Q: A tyrosine sits on a loop of the target, the divalent-cation tolerance protein CutA from Shewanella, where an 89-residue minibinder is modelled against it.

The target sequence: MQNKLLLVITTLPSKESATELAKELIEKKLAACIQISAPVCSIYLWQDKVCEEQEYQLQIKCTQACYSVLEQTISQRHPYQVPEIIAIAINDGLPEYINWVNEVTST

The starting binder: GKKLSEEEFLELRQSVWKDLRKALRYAGKGDEEKAEEALERAFRKIREAGVEDTEEAYRKILRLVKENEGPREPFRLLDEFLYRNFIEQ

A model of the two together, with the target as the first chain:
Amino acid sequence: MQNKLLLVITTLPSKESATELAKELIEKKLAACIQISAPVCSIYLWQDKVCEEQEYQLQIKCTQACYSVLEQTISQRHPYQVPEIIAIAINDGLPEYINWVNEVTST
Amino acid sequence: GKKLSEEEFLELRQSVWKDLRKALRYAGKGDEEKAEEALERAFRKIREAGVEDTEEAYRKILRLVKENEGPREPFRLLDEFLYRNFIEQ
């Protein structure tokens, strides 16, 4: 594959901000397709306490070429100081889908 | 009406998010006075942008900041309040 696809995961506290971020990433052609989850339960340590809170997960399909600008955009638009932003390499996929992702994202 | 442009709304949102982050940080350090000051600054900006009634939202979010049981619920309530008041569907 000439351009590796990535699944990028981030979470946001509200449906409204998740939707707005997702639309911005698509409009800027930094991502091809984004799913916003139903509410998920996030369990984590914060200030030495176990917190249990609700969030929305964004499942972002993009390319390696877009990743650094995508990451910067998410970080700049995110309410948290250190947001969850992680990338998983996509090893395989329907060739037509992979081609489409490359066609609709900018370089 | 007195609606913000998209750009103005995003600037306000980023600014009040920064204030809420500070409020939560101060609360985590036990500095309730500075935590309250930071949150009040956020709500002053919201009122100056044209929202007349902020008291209930302020009190709810301040209580959560002082309880210090997690950062995400205060952000969720703030976002819902902002979008309800500046973005209509």

What kind of evidence is there?

A: Every structure and outcome here is computed by prediction, not measured. Each design is compared with the baseline, the best design so far. Mutated residues are the binder's, and the partners they touch are the target's.

Q: R13, in helix 1, grazes E20 and R77, while Y83, in helix 4, rests on E16 and E20. Do R13->K and Y83->W push affinity up or down?

A: Neither direction, the predictions suggest, so the baseline stays. K13 forms a salt bridge with E20, but W83 rests only on E16. Gains and losses may cancel.

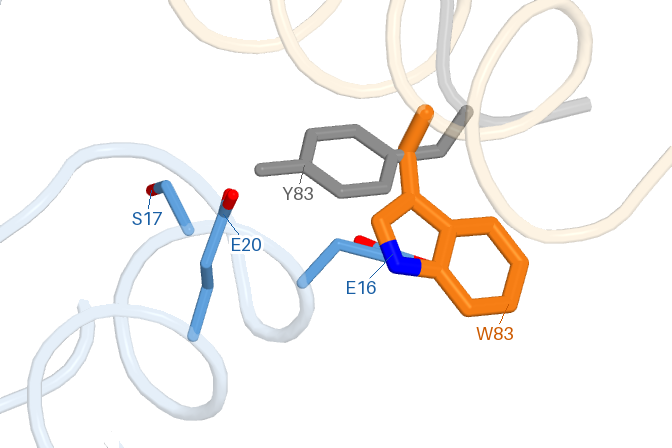
Y83->W near target E16, S17 and E20, with the old side chain gray, the new one orange and target residues blue. Here and below, any dashes link polar atoms that lie close in one sampled model; the text goes by what most predictions agree on, which may be fewer bonds.

Q: R25, in helix 1, hydrogen-bonds to Q81. R72, in helix 4, hydrogen-bonds to Y44, Y80 and E53 and forms a salt bridge with E55. Does the design with R25->G and R72->W gain or lose affinity?

A: It loses a great deal of predicted affinity, and no reliable pose emerges. Tryptophan may be too bulky there, or glycine may loosen helix 1.

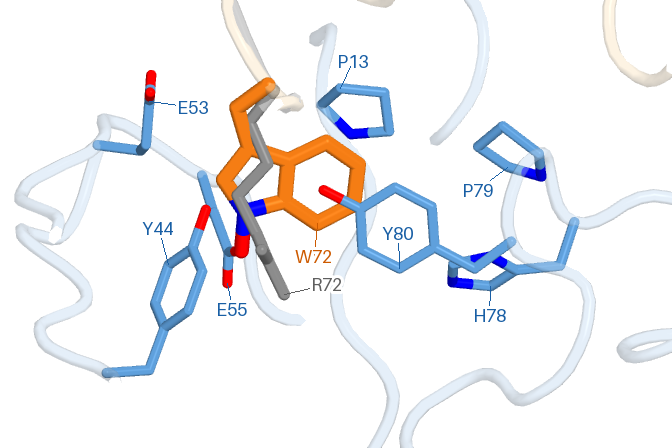
R72->W near target Y44, E53, E55 and Y80.

Q: F9, in helix 1, has no lasting target contact. If F9->K went in with R72->F, replacing that same arginine, would the complex be more or less stable?

A: Less stable, as modelled. The pose is too uncertain to read, though a rigid ring may fit poorly at 72.

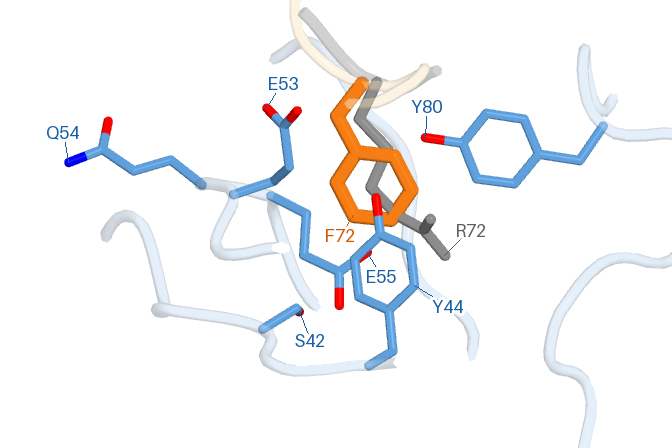
R72->F near target Y44, E53, E55 and Y80.

Q: E69, in a loop, brushes W46 and C51. D79, in helix 4, hydrogen-bonds to S14 and S17. Do E69->M and D79->Y make a better binder?

A: No, a poorer one is predicted, without a dependable pose. Tyrosine probably cannot replace a compact carboxylate between the serines, though M69 may contribute.

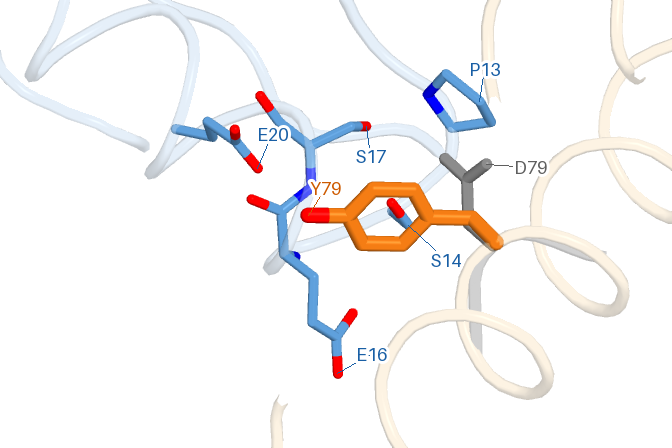
D79->Y near target S14 and S17, with the variant laid onto the earlier design's pose.

Q: R72 has its polar network, and Y83 lies against E16 and E20. With R72->A and Y83->W, would binding get stronger?

A: Yes, it is predicted to strengthen, and this becomes the baseline. A72 nestles against P13, E53 and E55, keeping the backbone hydrogen bond to E53, while W83 covers E16 and E20. The binder's P71 shifts from Y44 to Y80, and its L24 gains a backbone hydrogen bond to Q47. A small residue may allow closer seating, although neither mutation is isolated.

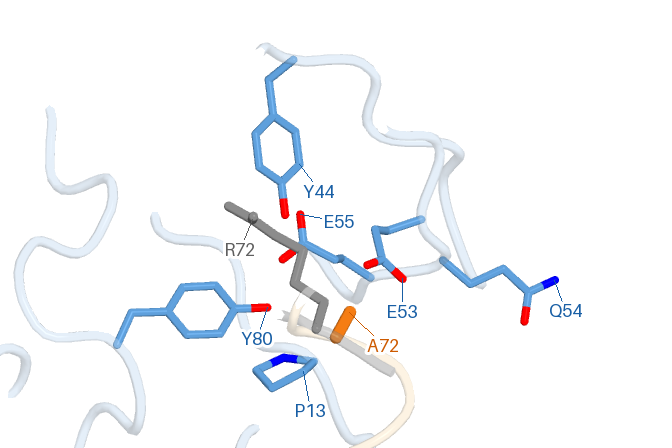
R72->A near target P13, E53, E55 and Y80.

Q: In helix 1, L10 skims E20, and R13 now has a salt bridge to it. Which binds more tightly, the baseline or the design with L10->R and R13->K?

A: The new design, by prediction, and both mutations carry forward. K13 keeps the salt bridge, and R10 lies against R77 despite their like charges. The contacts don't clearly explain the gain.

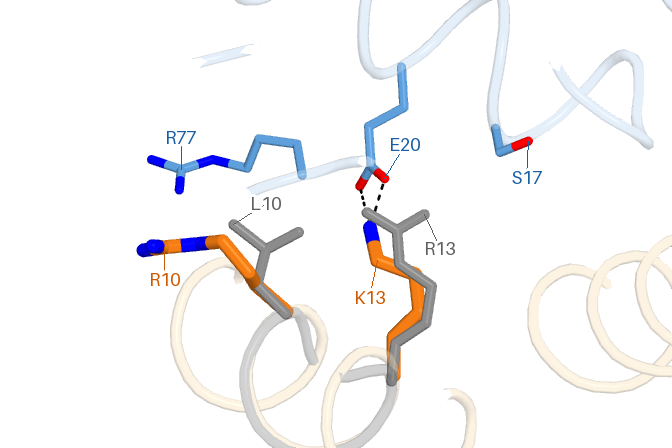
L10->R and R13->K near target S17, E20 and R77.

Q: F75, in helix 4, sits against P13, P79 and Y80, and W83 covers E16 and E20. Do F75->Y and W83->R move affinity up or down?

A: Far down, in the prediction. Y75 keeps its partners and adds a hydrogen bond to the P79 backbone, but R83 loses E20 and helix 1 sheds contacts. Opposite charge seems a poor substitute for a broad ring at 83, though the added hydroxyl may also cost.

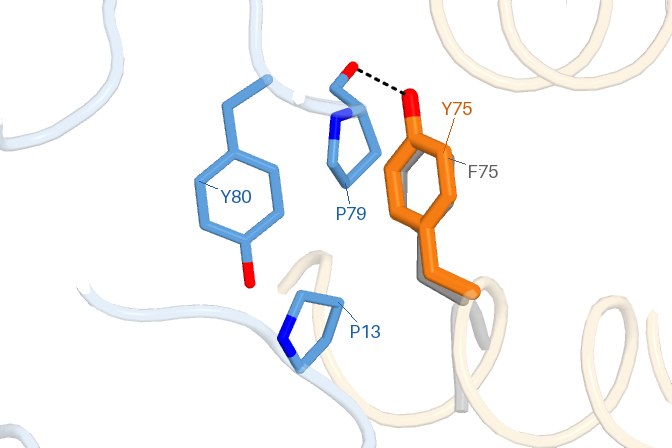
F75->Y near target P13, P79 and Y80.

Q: P71, in helix 4, leans on W46 and Y80. Does pairing P71->F with W83->R, again replacing the ring over the glutamates, gain or lose affinity?

A: It loses heavily in computed affinity. F71 adds contacts with Y44 and E53, yet R83 again misses E20, and the binder's L24 loses its bond to Q47. Losing either proline's rigidity or tryptophan's breadth could be responsible.

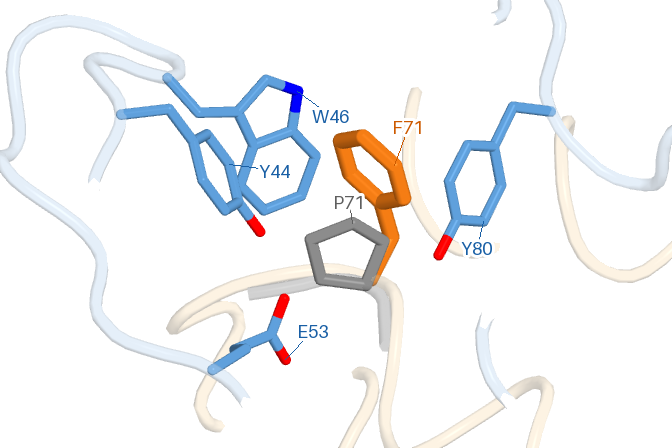
P71->F near target Y44, W46, E53 and Y80.

Q: Q14, in helix 1, hydrogen-bonds to the Q76 backbone, and E88, in a loop, sits near the like-charged E16. Would Q14->M and E88->N make the complex more or less stable?

A: More stable, as modelled, making this the baseline. M14 only brushes Q76, and N88 has no persistent contact. Relief of charge repulsion may outweigh the lost hydrogen bond, but the effects aren't separated.

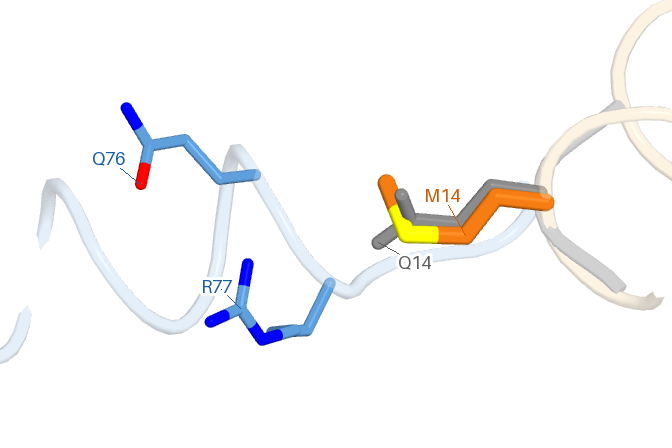
Q14->M near target Q76 and R77.

Q: E69 lightly touches W46, C51 and E53, while D79 holds S14 and S17. Is the design with E69->K and D79->F a better binder?

A: No, it is predicted to be much poorer. K69 remains peripheral, and F79 abandons the serines for R77 and P79, while the binder's W17, R21 and W83 each lose contact. Those serine bonds probably help position the binder.

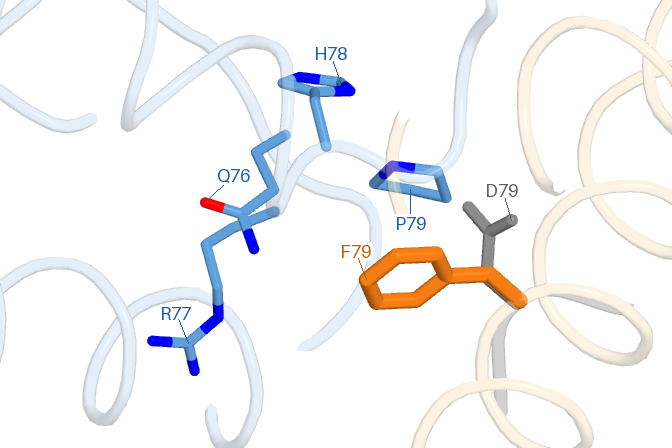
D79->F near target R77 and P79, with the old binder laid onto the new pose.

Q: N68, in a loop, rests on W46 and hydrogen-bonds to Q47. W83 still spans E16 and E20. Would N68->G with W83->R strengthen binding?

A: No, it is expected to weaken sharply. G68 only skims its neighbours, R83 reaches just E16, and the binder's D79 loses its bond to S17. Both ends of the helix 4 contact appear to loosen.

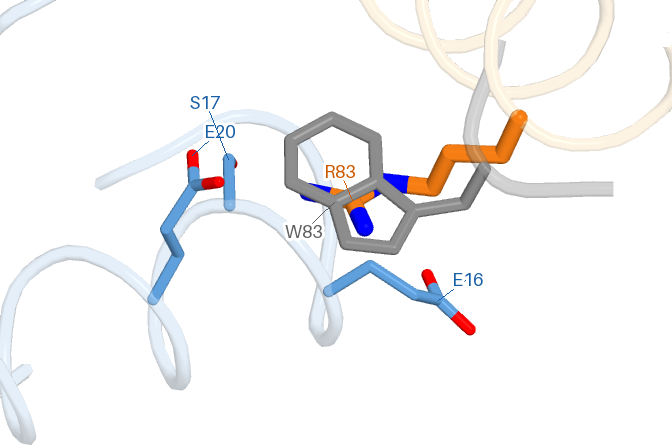
W83->R near target E16, S17 and E20.

Q: R21, in helix 1, hydrogen-bonds to the P79 backbone and lies along Y80 and Q81. D79 binds the serines. Which binds more tightly, the design with R21->Q and D79->E or the baseline?

A: The baseline, by a wide predicted margin. Q21 keeps the hydrogen bond but loses the packing. E79 still binds both serines but approaches the negative E20. Side-chain length plausibly matters at both positions.

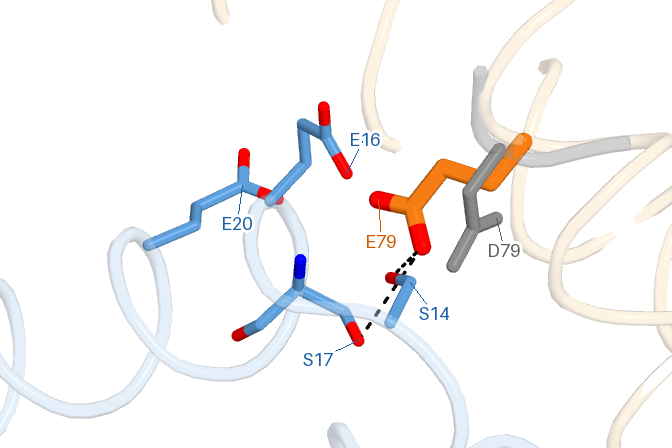
D79->E near target S14, S17 and E20.

Q: A72 fits against P13, E53 and E55, and W83 against E16 and E20. Do the reversions A72->R and W83->Y send affinity up or down?

A: Steeply down, the prediction says. R72 regains its salt bridge with E55, and Y83 hydrogen-bonds to E20, but the binder's R21 and P71 lose Y80, and its L24 loses Q47. Close fit seems worth more than these polar bonds.

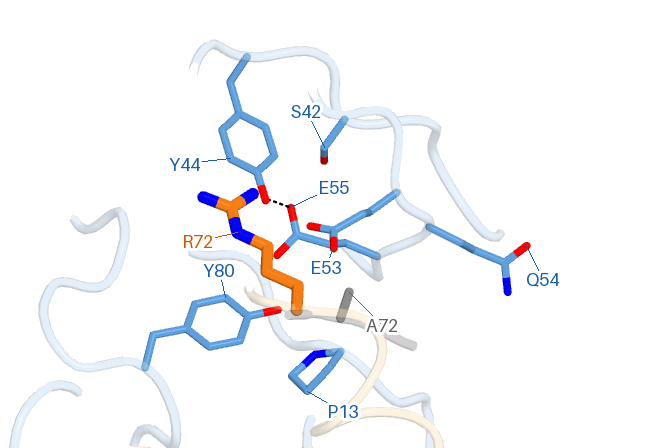
A72->R near target Y44, E53, E55 and Y80.

Q: R21 runs along P79, Y80 and Q81, and F75 meets P13, P79 and Y80. Do R21->S and F75->W gain or lose affinity?

A: They lose much of the predicted affinity. W75 keeps the same partners, while S21 makes no lasting contact. Serine is probably too short, though the larger ring may also fit less well.

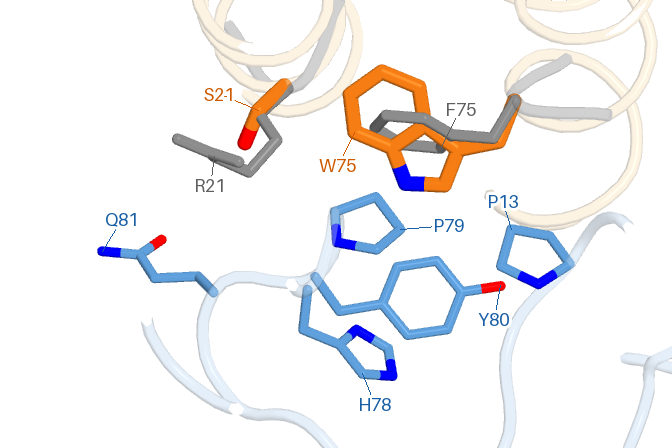
F75->W and R21->S near target P13, P79, Y80 and Q81.

Q: P71 touches W46 and Y80, and D79 bonds to S14 and S17. With P71->M and D79->R, is the complex more or less stable?

A: Far less stable in the model, with no trustworthy pose. A long, positive residue probably suits the serines poorly, and methionine lacks proline's rigidity.

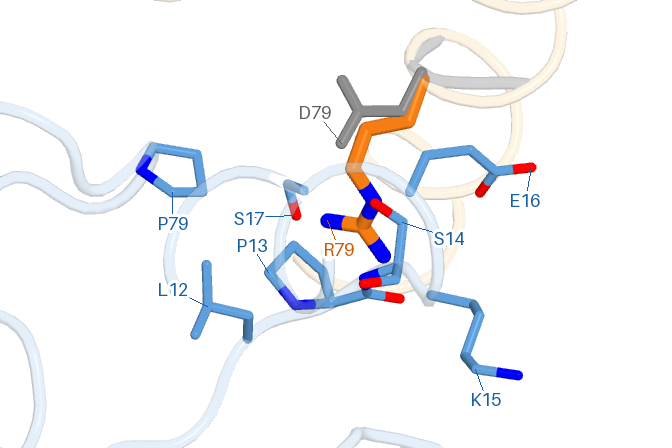
D79->R near target S14 and S17, with the variant laid onto the earlier design's pose.

Q: E80, in helix 4, sits near the like-charged E16, and F75 rests on P13, P79 and Y80. Do F75->Y and E80->L give a better binder?

A: No, a far poorer one is predicted. Y75 again bonds to the P79 backbone and L80 hardly reaches E16, while the binder's R21 loses Y80 and its W83 loses E20. Any relief of repulsion is apparently outweighed, perhaps by the hydroxyl disturbing a largely nonpolar patch.

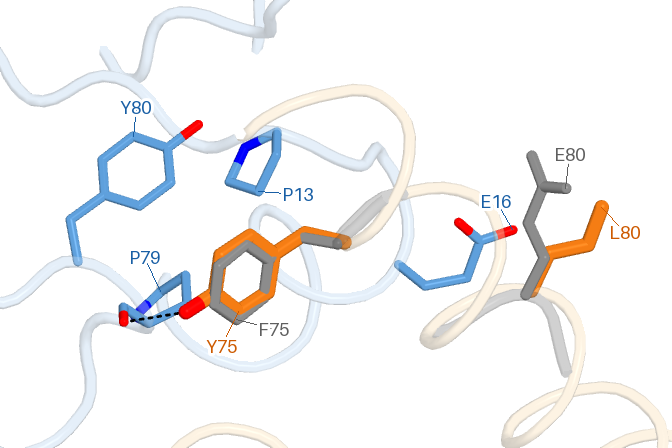
F75->Y and E80->L near target P13, E16, P79 and Y80.

Q: G28, in helix 1, just grazes Q47, and W83 covers both glutamates. Would binding get stronger with G28->L and W83->N?

A: No, modelled binding weakens greatly. L28 presses against Q47, but the binder's L24 loses its bond there, and N83 contacts only E16. Leucine may crowd that loop, and asparagine looks too small to replace tryptophan.

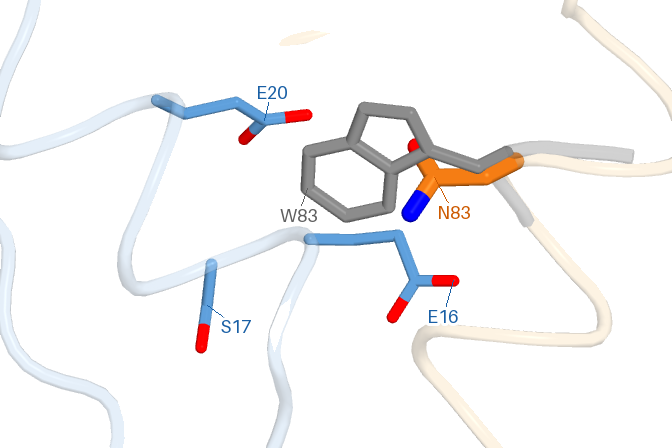
W83->N near target E16, S17 and E20.

Q: F75 lies on the target's prolines and Y80, with E80 near E16. Which binds more tightly, the baseline or the design with F75->L and E80->V?

A: The baseline is strongly favored in the prediction. L75 keeps the same partners and V80 scarcely touches E16, but the binder's R21 loses Q81 and its W83 loses E20. Leucine may fill the space less well, or valine may destabilize the helix.

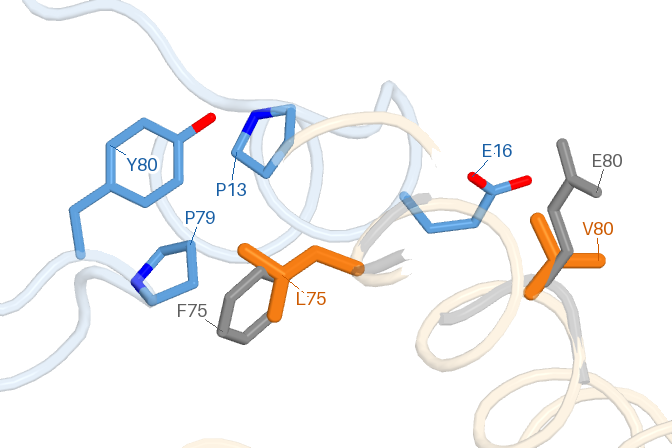
F75->L and E80->V near target P13, E16, P79 and Y80.

Q: R21 grips P79, Y80 and Q81, and A72 meets P13, E53 and E55. Do R21->Y and A72->L push affinity up or down?

A: Well down, as computed. Y21 retains only Y80. L72 gains contact with Y80, while the binder's P71 loses it. Bulk at 72 may displace its neighbour, though the lost arginine could also explain the drop.

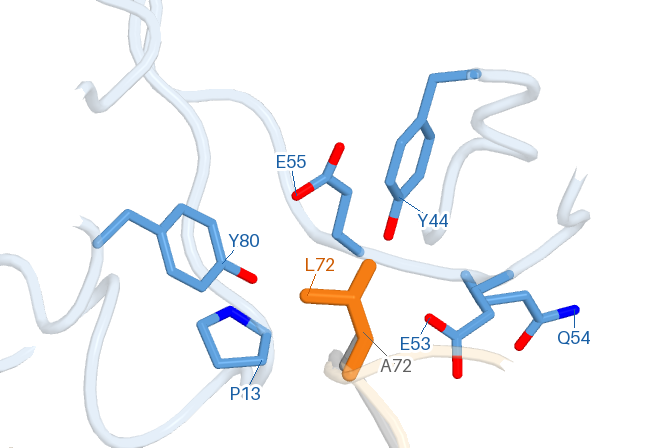
A72->L near target P13, E53, E55 and Y80.

Q: Which design is best overall?

A: The one carrying L10->R, R13->K, Q14->M, R72->A, Y83->W and E88->N. It is predicted to bind far better than the start, with a confidently modelled interface.

Its sequence: GKKLSEEEFRELKMSVWKDLRKALRYAGKGDEEKAEEALERAFRKIREAGVEDTEEAYRKILRLVKENEGPAEPFRLLDEFLWRNFINQ

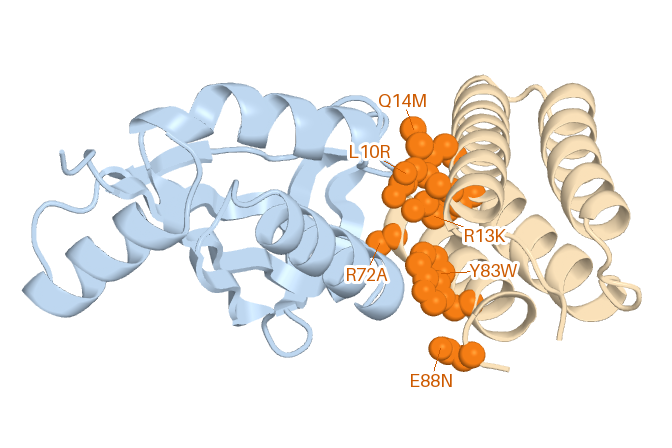
The final complex, with the target pale blue, the binder pale orange and side chains that differ from the start as orange spheres.

Q: What does this target want from a binder?

A: The predictions favor close fit around the target's P13, P79 and Y80, though paired mutations leave individual credit uncertain. In the binder's helix 4, that means rigid P71 against W46 and Y80, small A72 beside E53 and E55, and an unadorned phenyl ring at F75. Short, acidic D79 bonds to S14 and S17, and broad W83 covers E16 and E20.

From helix 1, they favor K13 pairing with E20, W17 against S17, H78 and P79, and long R21 reaching P79, Y80 and Q81. The binder's L24 and N68 hold W46 and Q47, and a neutral residue at 88 may ease repulsion from E16.

They disfavor bulk at 72, longer or aromatic residues at 79, replacing R21 or F75, and arginine or asparagine at 83. An extra hydrogen bond or salt bridge appears not to pay when the surrounding packing is lost.